Mutating a minibinder against a Microcella alkaliphila restriction endonuclease

The target is a restriction endonuclease from Microcella alkaliphila, or possibly one domain of it: MTASAATGLAVAALVGALSTLRPTYTNEADLQRAIADHLTERGYTVQREVELSGADRIDIYLPVLRFGIEVKIKGNLSTVERQLTRYAASPAIDALILVTTRASHTRIPHTINDIPVAVHPLLEAGL

The starting binder: DKLEKILPLILKEIKILIKELKELIKEGDEDNKVLVEQRASSLIEAVSSLMKFFEEVNNKEGKKEAEELEEEIEKIVEEFENN

In silico complex, binder last:
């Protein structure tokens, strides 16, 4: 089965979709909404603030792909990595995407618990 | 089964990105030249990977569609480079 290869292609396609977004935002909630609306307009099925297990809640979940998207505009590397590690343990997650304005987050591993992790920086300042 | 759900989404996204590339080129902004080249290169790579995947799983309809998308991207790049 080549489902792993298809997951990789879908991650790349999703990152491509995210790269076309030029969001205006004042906080993480605004950015989360902009991403969710952007993907909905492109035809993705989008759920927001989805509980994975226990108290873990991911900002955006794409149920057809089984992809989780987390949005960060602040936070240190180790705290964000631990959060993604908890999400990667969920049986509902086949890949994780971190949309971040923090360049330090690009050092997050590209795989956590055999789950692909893509980091998409929004480093376009313009403001 | 999961592949049957995911592949249409990938193809749909590629088609949208191609449409957006055409729109970016039509804007005619010289400041977008690098962005156009980067997006075109990424699309060619994605379509090539998709064609190889359809070959491996013997999906003739998917491969044909990917070939048509590749031809469309190549025409866009050729036209852009000739300007």
């Amino acid at each position: 089965m080549t489902a792993s290869a298809a997951t990789g292609l879908a991650v790349a396609a999703l990152v491509g979709a995210l790269s076309t977004l030029r969001p205006t935002y004042t906080n993480e909630a605004d950015l989360q909404r902009a991403i969710a609306d952007h993907l909905t307009e492109r035809g993705y099925t989008v759920q927001r603030e989805v509980e994975l297990s226990g108290a873990d809640r991911i900002d955006i979940y794409l149920p057809v792909l089984r992809f989780g998207i987390e949005v960060k505009i602040k936070g240190n590397l180790s705290t964000v990595e631990r959060q993604l590690t908890r999400y990667a343990a969920s049986p509902a997650i086949d890949a994780l995407i971190l949309v971040t304005t923090r360049a330090s987050h690009t050092r997050i591993p590209h795989t956590i618990n055999d789950i692909p992790v893509a980091v998409h920086p929004l480093l376009e300042a313009g403001l | 089964d999961k592949l049957e759900k995911i592949l249409p989404l990938i193809l749909k996204e590629i088609k949208i990105l191609i449409k957006e590339l055409k729109e970016l080129i039509k804007e005619g902004d010289e400041d977008n030249k690098v962005l156009v080249e980067q997006r075109a290169s990424s699309l060619i790579e994605a379509v090539s990977s998709l064609m190889k995947f359809f070959e491996e799983v013997n999906n003739k309809e998917g491969k044909k569609e990917a070939e048509e998308l590749e031809e469309e991207i190549e025409k866009i790049v050729e036209e852009f480079e000739n300007n």

Every structure and binding effect described here is a computational prediction, not a measurement.

1. Q: The template, meaning the best design so far, is at first the starting binder. Is it predicted to bind better or worse with alanine in place of Glu13, leucine in place of Ile16, glycine in place of Ser41 and glycine in place of Asn58? A: Far worse, by prediction, with no reliable placement on the target. In the template's first helix, Glu13 forms a salt bridge with target Arg42 and a hydrogen bond with target Tyr44, while Ile16 leans on that same arginine. Binder Ser41 and Asn58 make no lasting contact. Alanine can form neither polar bond, making it a suspect, though the mutations are not separated.

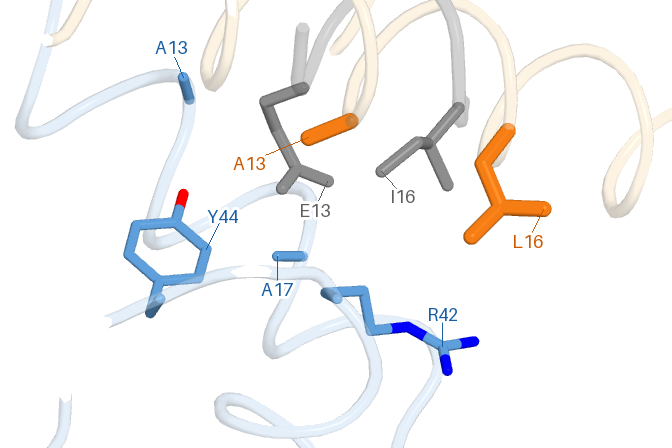
Alanine in place of Glu13 and leucine in place of Ile16 near target Arg42 and Tyr44, with old side chains gray, new ones orange and target residues blue. Dashes in these pictures mark polar contacts in a single prediction; a bond that most other predictions lack is treated as absent in the text.

2. Q: Compare the template with a mutant carrying glutamate in place of Lys2, glutamine in place of Ile10, aspartate in place of Arg39 and histidine in place of Leu50: which is predicted to bind more tightly? A: The template, by a wide predicted margin; the mutant's position is uncertain. Binder Lys2 pairs with target Asp94, which glutamate would repel. Binder Ile10 rests on target Leu9 and Ala10, a greasy patch that may not suit glutamine. The other mutations alter only glancing contacts from the second helix.

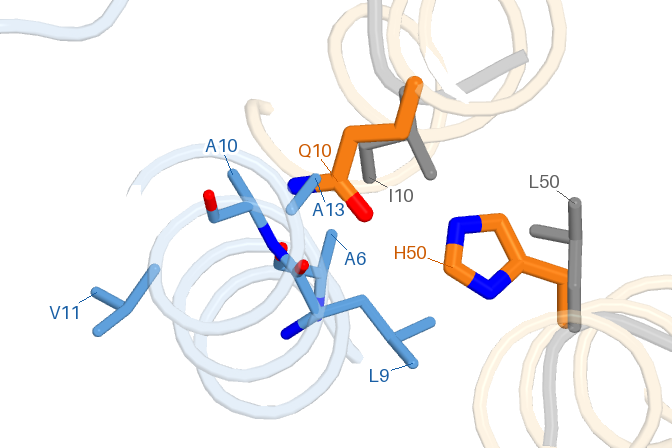
Glutamine in place of Ile10 and histidine in place of Leu50, laid onto the template's pose near target Leu9 and Ala10.

3. Q: Are methionine in place of Ile10, threonine in place of Glu13 and histidine in place of Val57 together harmful or helpful? A: Very harmful in the prediction, which finds no dependable complex. Threonine lacks the charge to pair with target Arg42, and flexible methionine may fit target Leu9 and Ala10 less snugly. Binder Val57 only grazes target Thr2 in the template.

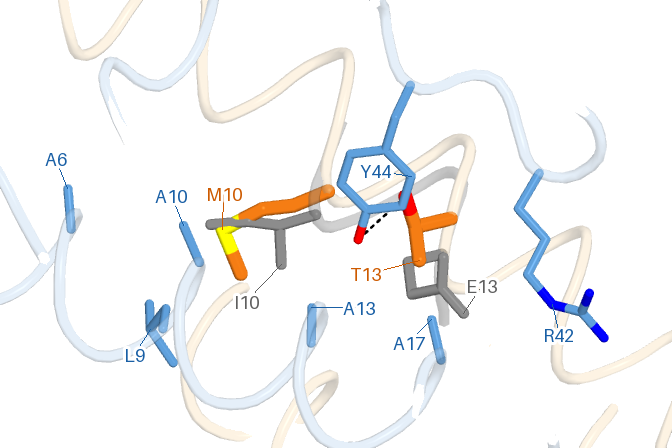
Threonine in place of Glu13 and methionine in place of Ile10 near target Leu9, Ala10, Arg42 and Tyr44.

4. Q: Up, down or flat: predicted binding with tyrosine in place of Glu13? A: Sharply down, as modelled, and the binder no longer docks convincingly. This mutation stands alone, so it shows that position 13 matters. Glutamate lies against target Ala13 and Ala17 while bonding to Arg42 and Tyr44. A bulky, neutral ring gives up the salt bridge and may also crowd the site.

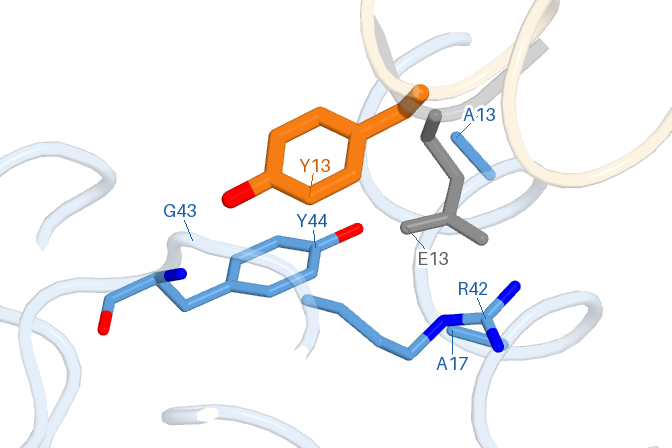
Tyrosine in place of Glu13, laid onto the template's pose near target Ala13, Ala17, Arg42 and Tyr44.

5. Q: Does modelled binding survive alanine in place of Ile6, phenylalanine in place of Leu9, alanine in place of Ile10 and glutamate in place of Lys12? A: No, it is predicted to weaken. Binder position 6 trades target Leu65 for Ala6. Phenylalanine leaves target Val64, keeps Leu65 and reaches Ala10, Ala13 and Tyr44. Binder position 10 retains only target Leu9, and position 12 loses its faint contacts. Binder Glu13 also stops nestling against target Tyr44. New contacts from the second helix apparently do not repay this reshuffling of the hydrophobic face.

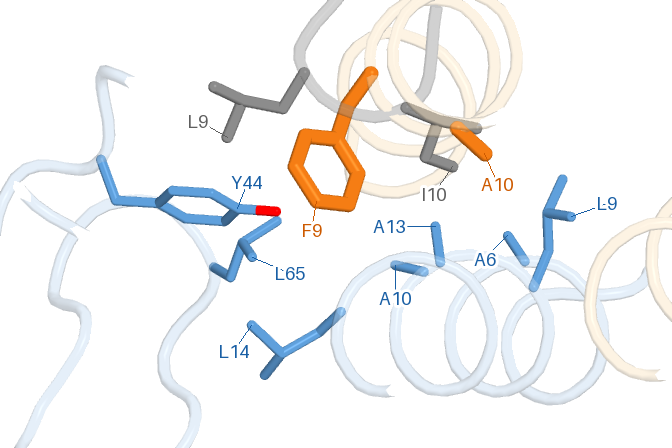
Phenylalanine in place of Leu9 and alanine in place of Ile10 near target Leu9, Ala10, Tyr44 and Leu65.

6. Q: So if I introduce isoleucine in place of Leu9, lysine in place of Glu13, valine in place of Leu17 and isoleucine in place of Val57, is binding expected to go down? A: Yes, predicted binding drops steeply, leaving no credible arrangement. Lysine would face target Arg42 with a like charge, a plausible cause. The other swaps stay hydrophobic, but could disturb the fit of binder position 9 against target Val64 and Leu65, or of position 17 over target Gly16.

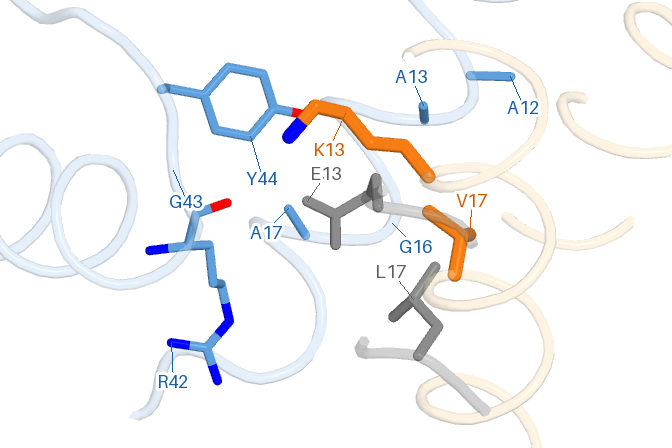
Lysine in place of Glu13 and valine in place of Leu17 near target Gly16, Arg42 and Tyr44.

7. Q: Would a mutant with leucine in place of Lys2, valine in place of Ile10 and proline in place of Glu20 be expected to bind better or worse than the template? A: Much worse, according to the prediction, which cannot settle on a pose. Leucine cannot pair with target Asp94, and valine offers target Leu9 and Ala10 less surface. Binder Glu20 touches target Thr20 and forms a salt bridge with Arg42; proline removes that charge and tends to break helices.

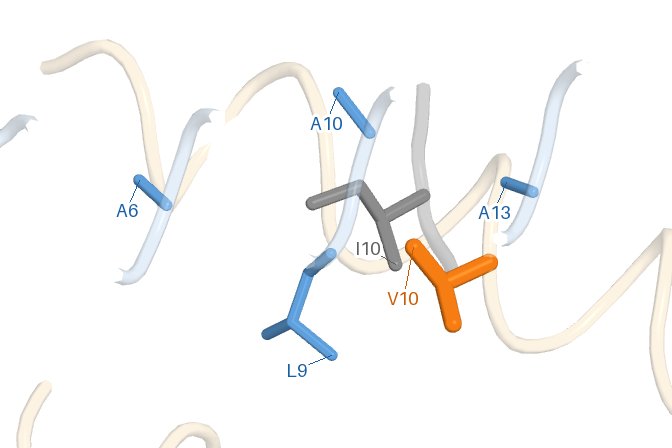
Valine in place of Ile10 near target Ala6, Leu9, Ala10 and Ala13.

8. Q: Which has the tighter predicted binding, the template or a mutant with leucine in place of Lys2, lysine in place of Ile6 and glutamine in place of Glu13? A: The template is strongly favored in the prediction, and the mutant has no trustworthy pose. Glutamine keeps glutamate's shape without its charge, hinting that shape alone does not satisfy target Arg42. However, the mutant also gives up the pairing with target Asp94 and puts a charge where isoleucine meets target Leu65.

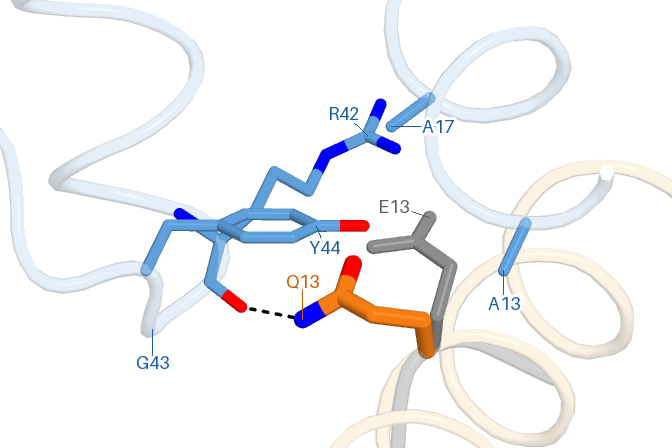
Glutamine in place of Glu13 near target Ala13, Ala17, Arg42 and Tyr44.

9. Q: Is it harmful or helpful to combine isoleucine in place of Lys5, methionine in place of Leu9, isoleucine in place of Leu17 and methionine in place of Ser49? A: Severely harmful, as computed, with no clear docking. Binder Lys5 and Ser49 only brush the target, and the other swaps look mild, so the contacts offer no firm explanation. Perhaps leucine's particular shape matters against target Val64 and Leu65, or over Gly16.

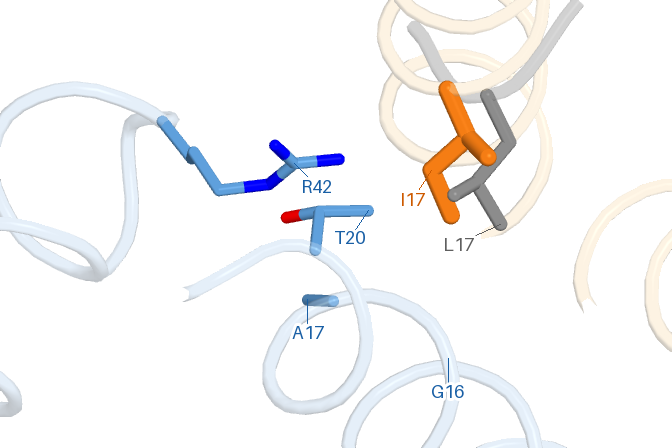
Isoleucine in place of Leu17 near target Gly16, Ala17 and Thr20.

10. Q: Does computed binding go up, go down or stay flat with tryptophan in place of Lys2? A: Down, in the prediction. Tryptophan settles against target Ala6 and escapes the like charge of Arg66, but forfeits the salt bridge to Asp94. Binder Leu9 shifts from target Val64 to Tyr44, and binder Leu3 and Ile16 lose their contacts. A positive charge here seems worth more than a large hydrophobic surface.

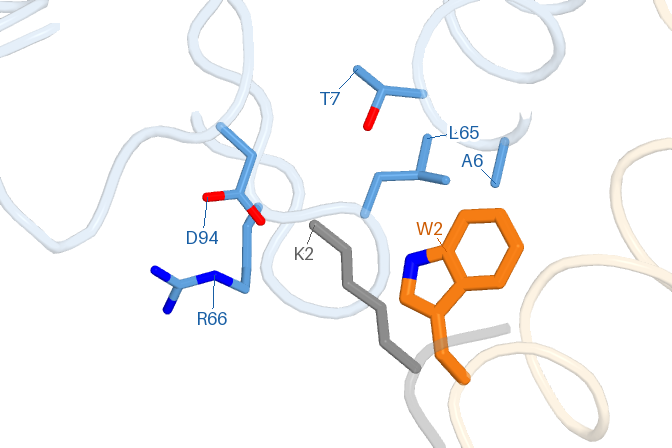
Tryptophan in place of Lys2 near target Ala6, Arg66 and Asp94.

11. Q: Is binding expected to remain intact with methionine in place of Lys5, phenylalanine in place of Ile10 and tryptophan in place of Ala46? A: No, predicted binding falls greatly and the pose becomes unreliable. Binder Ile10 lies against target Leu9, and binder Ala46, on the second helix, skims the same residue. Large rings at both positions may overfill that space, though neither is tested alone.

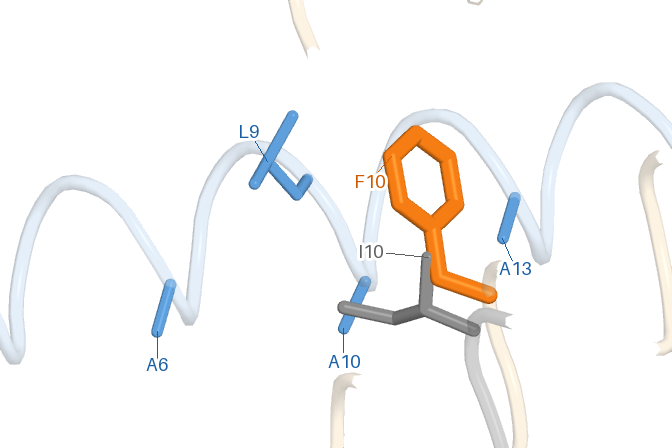
Phenylalanine in place of Ile10 near target Ala6, Leu9, Ala10 and Ala13.

12. Q: If I introduce isoleucine in place of Met51, does modelled binding go down? A: No, it is predicted to go up, and this mutant becomes the template. Neither side chain at this second-helix position makes lasting contact with the target. Nearby, binder Phe53 adds target Ala5, Ala6 and Leu9 to its contact with Thr2, while binder Leu3 loosens from target Ala3. The effect is presumably indirect, perhaps through how the binder's helices sit together.

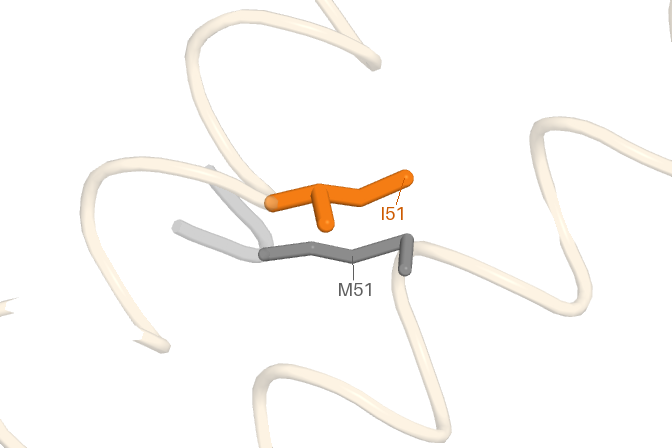
Isoleucine in place of Met51, with no target residue close enough to be drawn.

13. Q: Is a mutant with serine in place of Ile10, arginine in place of Lys12, proline in place of Glu20 and tyrosine in place of Phe53 predicted to bind better or worse than the template? A: Far worse, in the prediction, without a believable complex. Serine removes hydrophobic cover from target Leu9 and Ala10, and proline again sacrifices a salt bridge to target Arg42. Tyrosine brings a hydroxyl to the largely nonpolar patch around target Ala5, Ala6 and Leu9. Any of these could contribute.

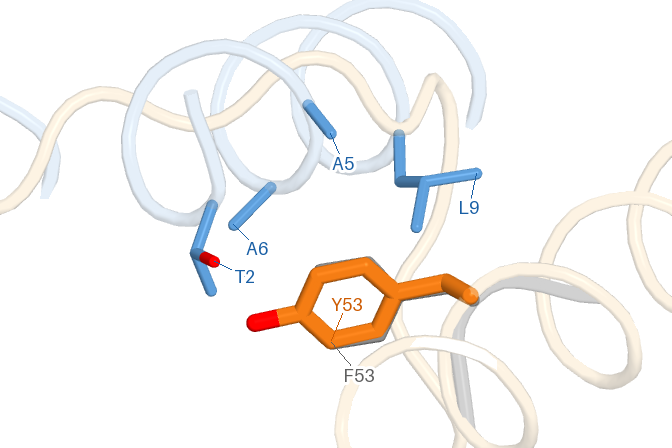
Tyrosine in place of Phe53, laid onto the template's pose near target Thr2, Ala5, Ala6 and Leu9.

14. Q: Compare the template with a mutant carrying arginine in place of Lys2, aspartate in place of Glu20, lysine in place of Leu35 and isoleucine in place of Ala46: which is expected to bind more tightly? A: The mutant, by prediction, so it becomes the template. Arginine keeps the salt bridge to target Asp94, lies along Arg66 despite their like charges, and adds hydrogen bonds to the backbone of Val64 and Leu65. Aspartate preserves the pairing with target Arg42 and touches Thr20, while isoleucine reaches target Ala12. Less promisingly, lysine sits near positive target Arg22, and binder Phe53 leaves target Ala6 and Leu9. The gain belongs to the set as a whole.

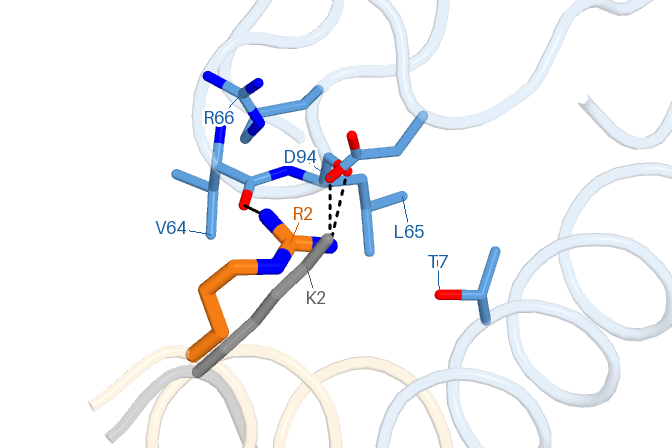
Arginine in place of Lys2 near target Val64, Leu65, Arg66 and Asp94.

15. Q: Is isoleucine in place of Leu3 harmful or helpful? A: Neither; it is predicted to be roughly neutral, and the template stays. Near the start of the first helix, leucine only skims target Thr2, Ala3 and Ala6, whereas isoleucine rests against Ala3. That small hydrophobic contact seems to add little.

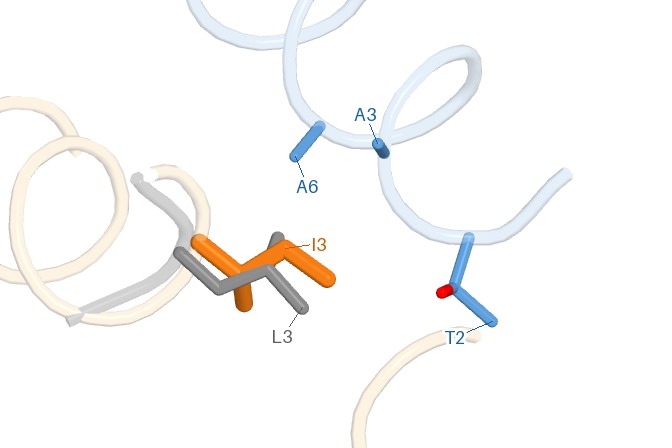
Isoleucine in place of Leu3 near target Thr2, Ala3 and Ala6.

16. Q: Up, down or flat: predicted binding with lysine in place of Arg2, tyrosine in place of Ile16 and alanine in place of Lys35? A: Down, as modelled. Lysine still pairs with target Asp94, but loses arginine's backbone hydrogen bonds and its snug contact with Arg66. Tyrosine stays against target Arg42 and adds a hydrogen bond to the backbone of Glu41, while alanine removes the like charge near target Arg22. Since those changes look benign, losing arginine is the likeliest cause, though it is not isolated.

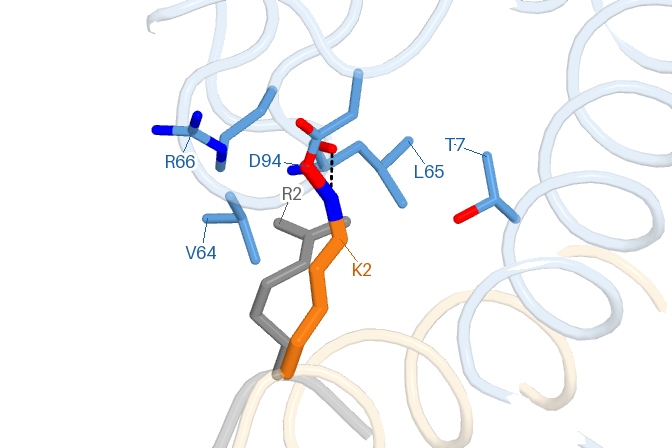
Lysine in place of Arg2 near target Val64, Leu65, Arg66 and Asp94.

17. Q: Does computed binding survive isoleucine in place of Leu3, glycine in place of Ser49 and alanine in place of Phe53? A: Yes, and it is predicted to improve, making this mutant the template. Isoleucine again meets target Ala3, and glycine has only a slight contact with target Leu9, where serine sat closely. Alanine exchanges phenylalanine's contacts with target Thr2 and Ala5 for Met1. Binder Glu56 now also touches that methionine and hydrogen-bonds to its backbone. Since the isoleucine alone is neutral, one or both smaller side chains probably help, perhaps by making room for the target's N-terminus.

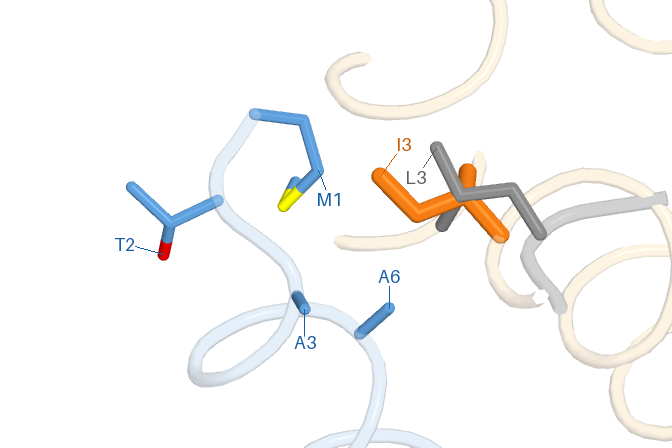
Isoleucine in place of Leu3 near target Met1, Thr2, Ala3 and Ala6.

18. Q: So if I introduce serine in place of Glu13, glutamate in place of Asp20, methionine in place of Leu50 and lysine in place of Ala53, is binding expected to go down? A: Yes, the predicted drop is large. Serine keeps the hydrogen bond to target Tyr44 but loses the salt bridge to Arg42 and the contacts with Ala13 and Ala17. Binder position 20 still pairs with target Arg42 but leaves Thr20, and position 50 remains marginal. Binder positions 53 and 56 both let go of target Met1. The hydrogen bond alone seems a poor substitute for Glu13, though the other losses may share the blame.

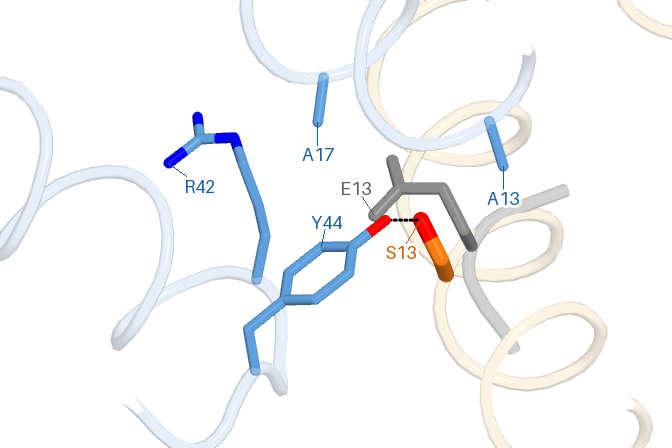
Serine in place of Glu13 near target Ala13, Ala17, Arg42 and Tyr44.

19. Q: Would a mutant with leucine in place of Ile16 be expected to bind better or worse than the template? A: Neither; predicted binding is about the same, and the template stays. Both side chains lean on target Arg42, so either shape seems to serve. This also suggests that the first mutant's trouble comes from its other mutations.

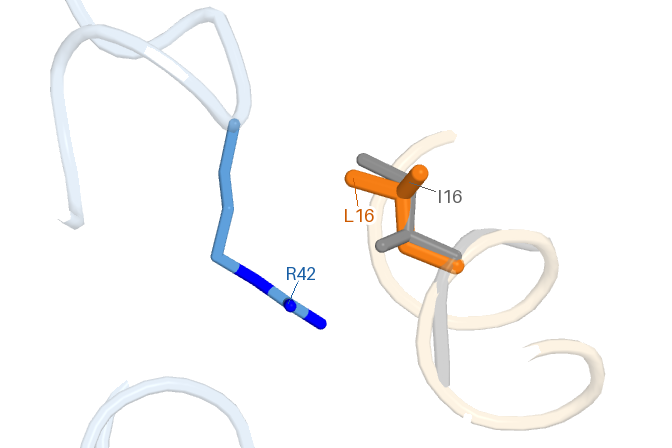
Leucine in place of Ile16 beside target Arg42.

The best design overall is mutant 17, which carries forward the mutations of mutants 12 and 14. It has a confidently modelled interface and is predicted to bind far better than the starting binder.

Its sequence is: DRIEKILPLILKEIKILIKDLKELIKEGDEDNKVKVEQRASSLIEIVSGLIKAFEEVNNKEGKKEAEELEEEIEKIVEEFENN

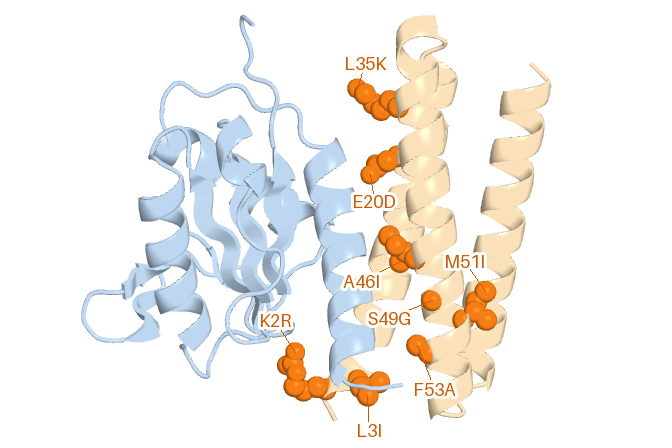
The whole final complex, with the target pale blue, the binder pale orange and side chains that differ from the start as orange spheres.

The predictions favor a hydrophobic first helix held by charged anchors. Binder Glu13 is the clearest requirement: it bonds to target Arg42 and Tyr44, and every mutant replacing it fares far worse. Position 20 suits an acid that also pairs with target Arg42. Position 2 suits a positive charge for target Asp94, apparently best as arginine, which also reaches the backbone of Val64 and Leu65.

Between the anchors, the predictions favor keeping binder Ile6, Leu9, Ile10 and Leu17 against the target's small helical residues and its Leu9, Val64 and Leu65, although these positions are only tested in combination. Binder positions 3 and 16 accept leucine or isoleucine. On the second helix, the favored design has isoleucine at 46 against target Ala12, isoleucine at 51 away from the interface, and small residues at 49 and 53, with Glu56 reaching target Met1.

The changes to avoid, on these predictions, are removing or reversing the anchoring charges, putting proline in the first helix, and placing polar or aromatic side chains at binder position 10.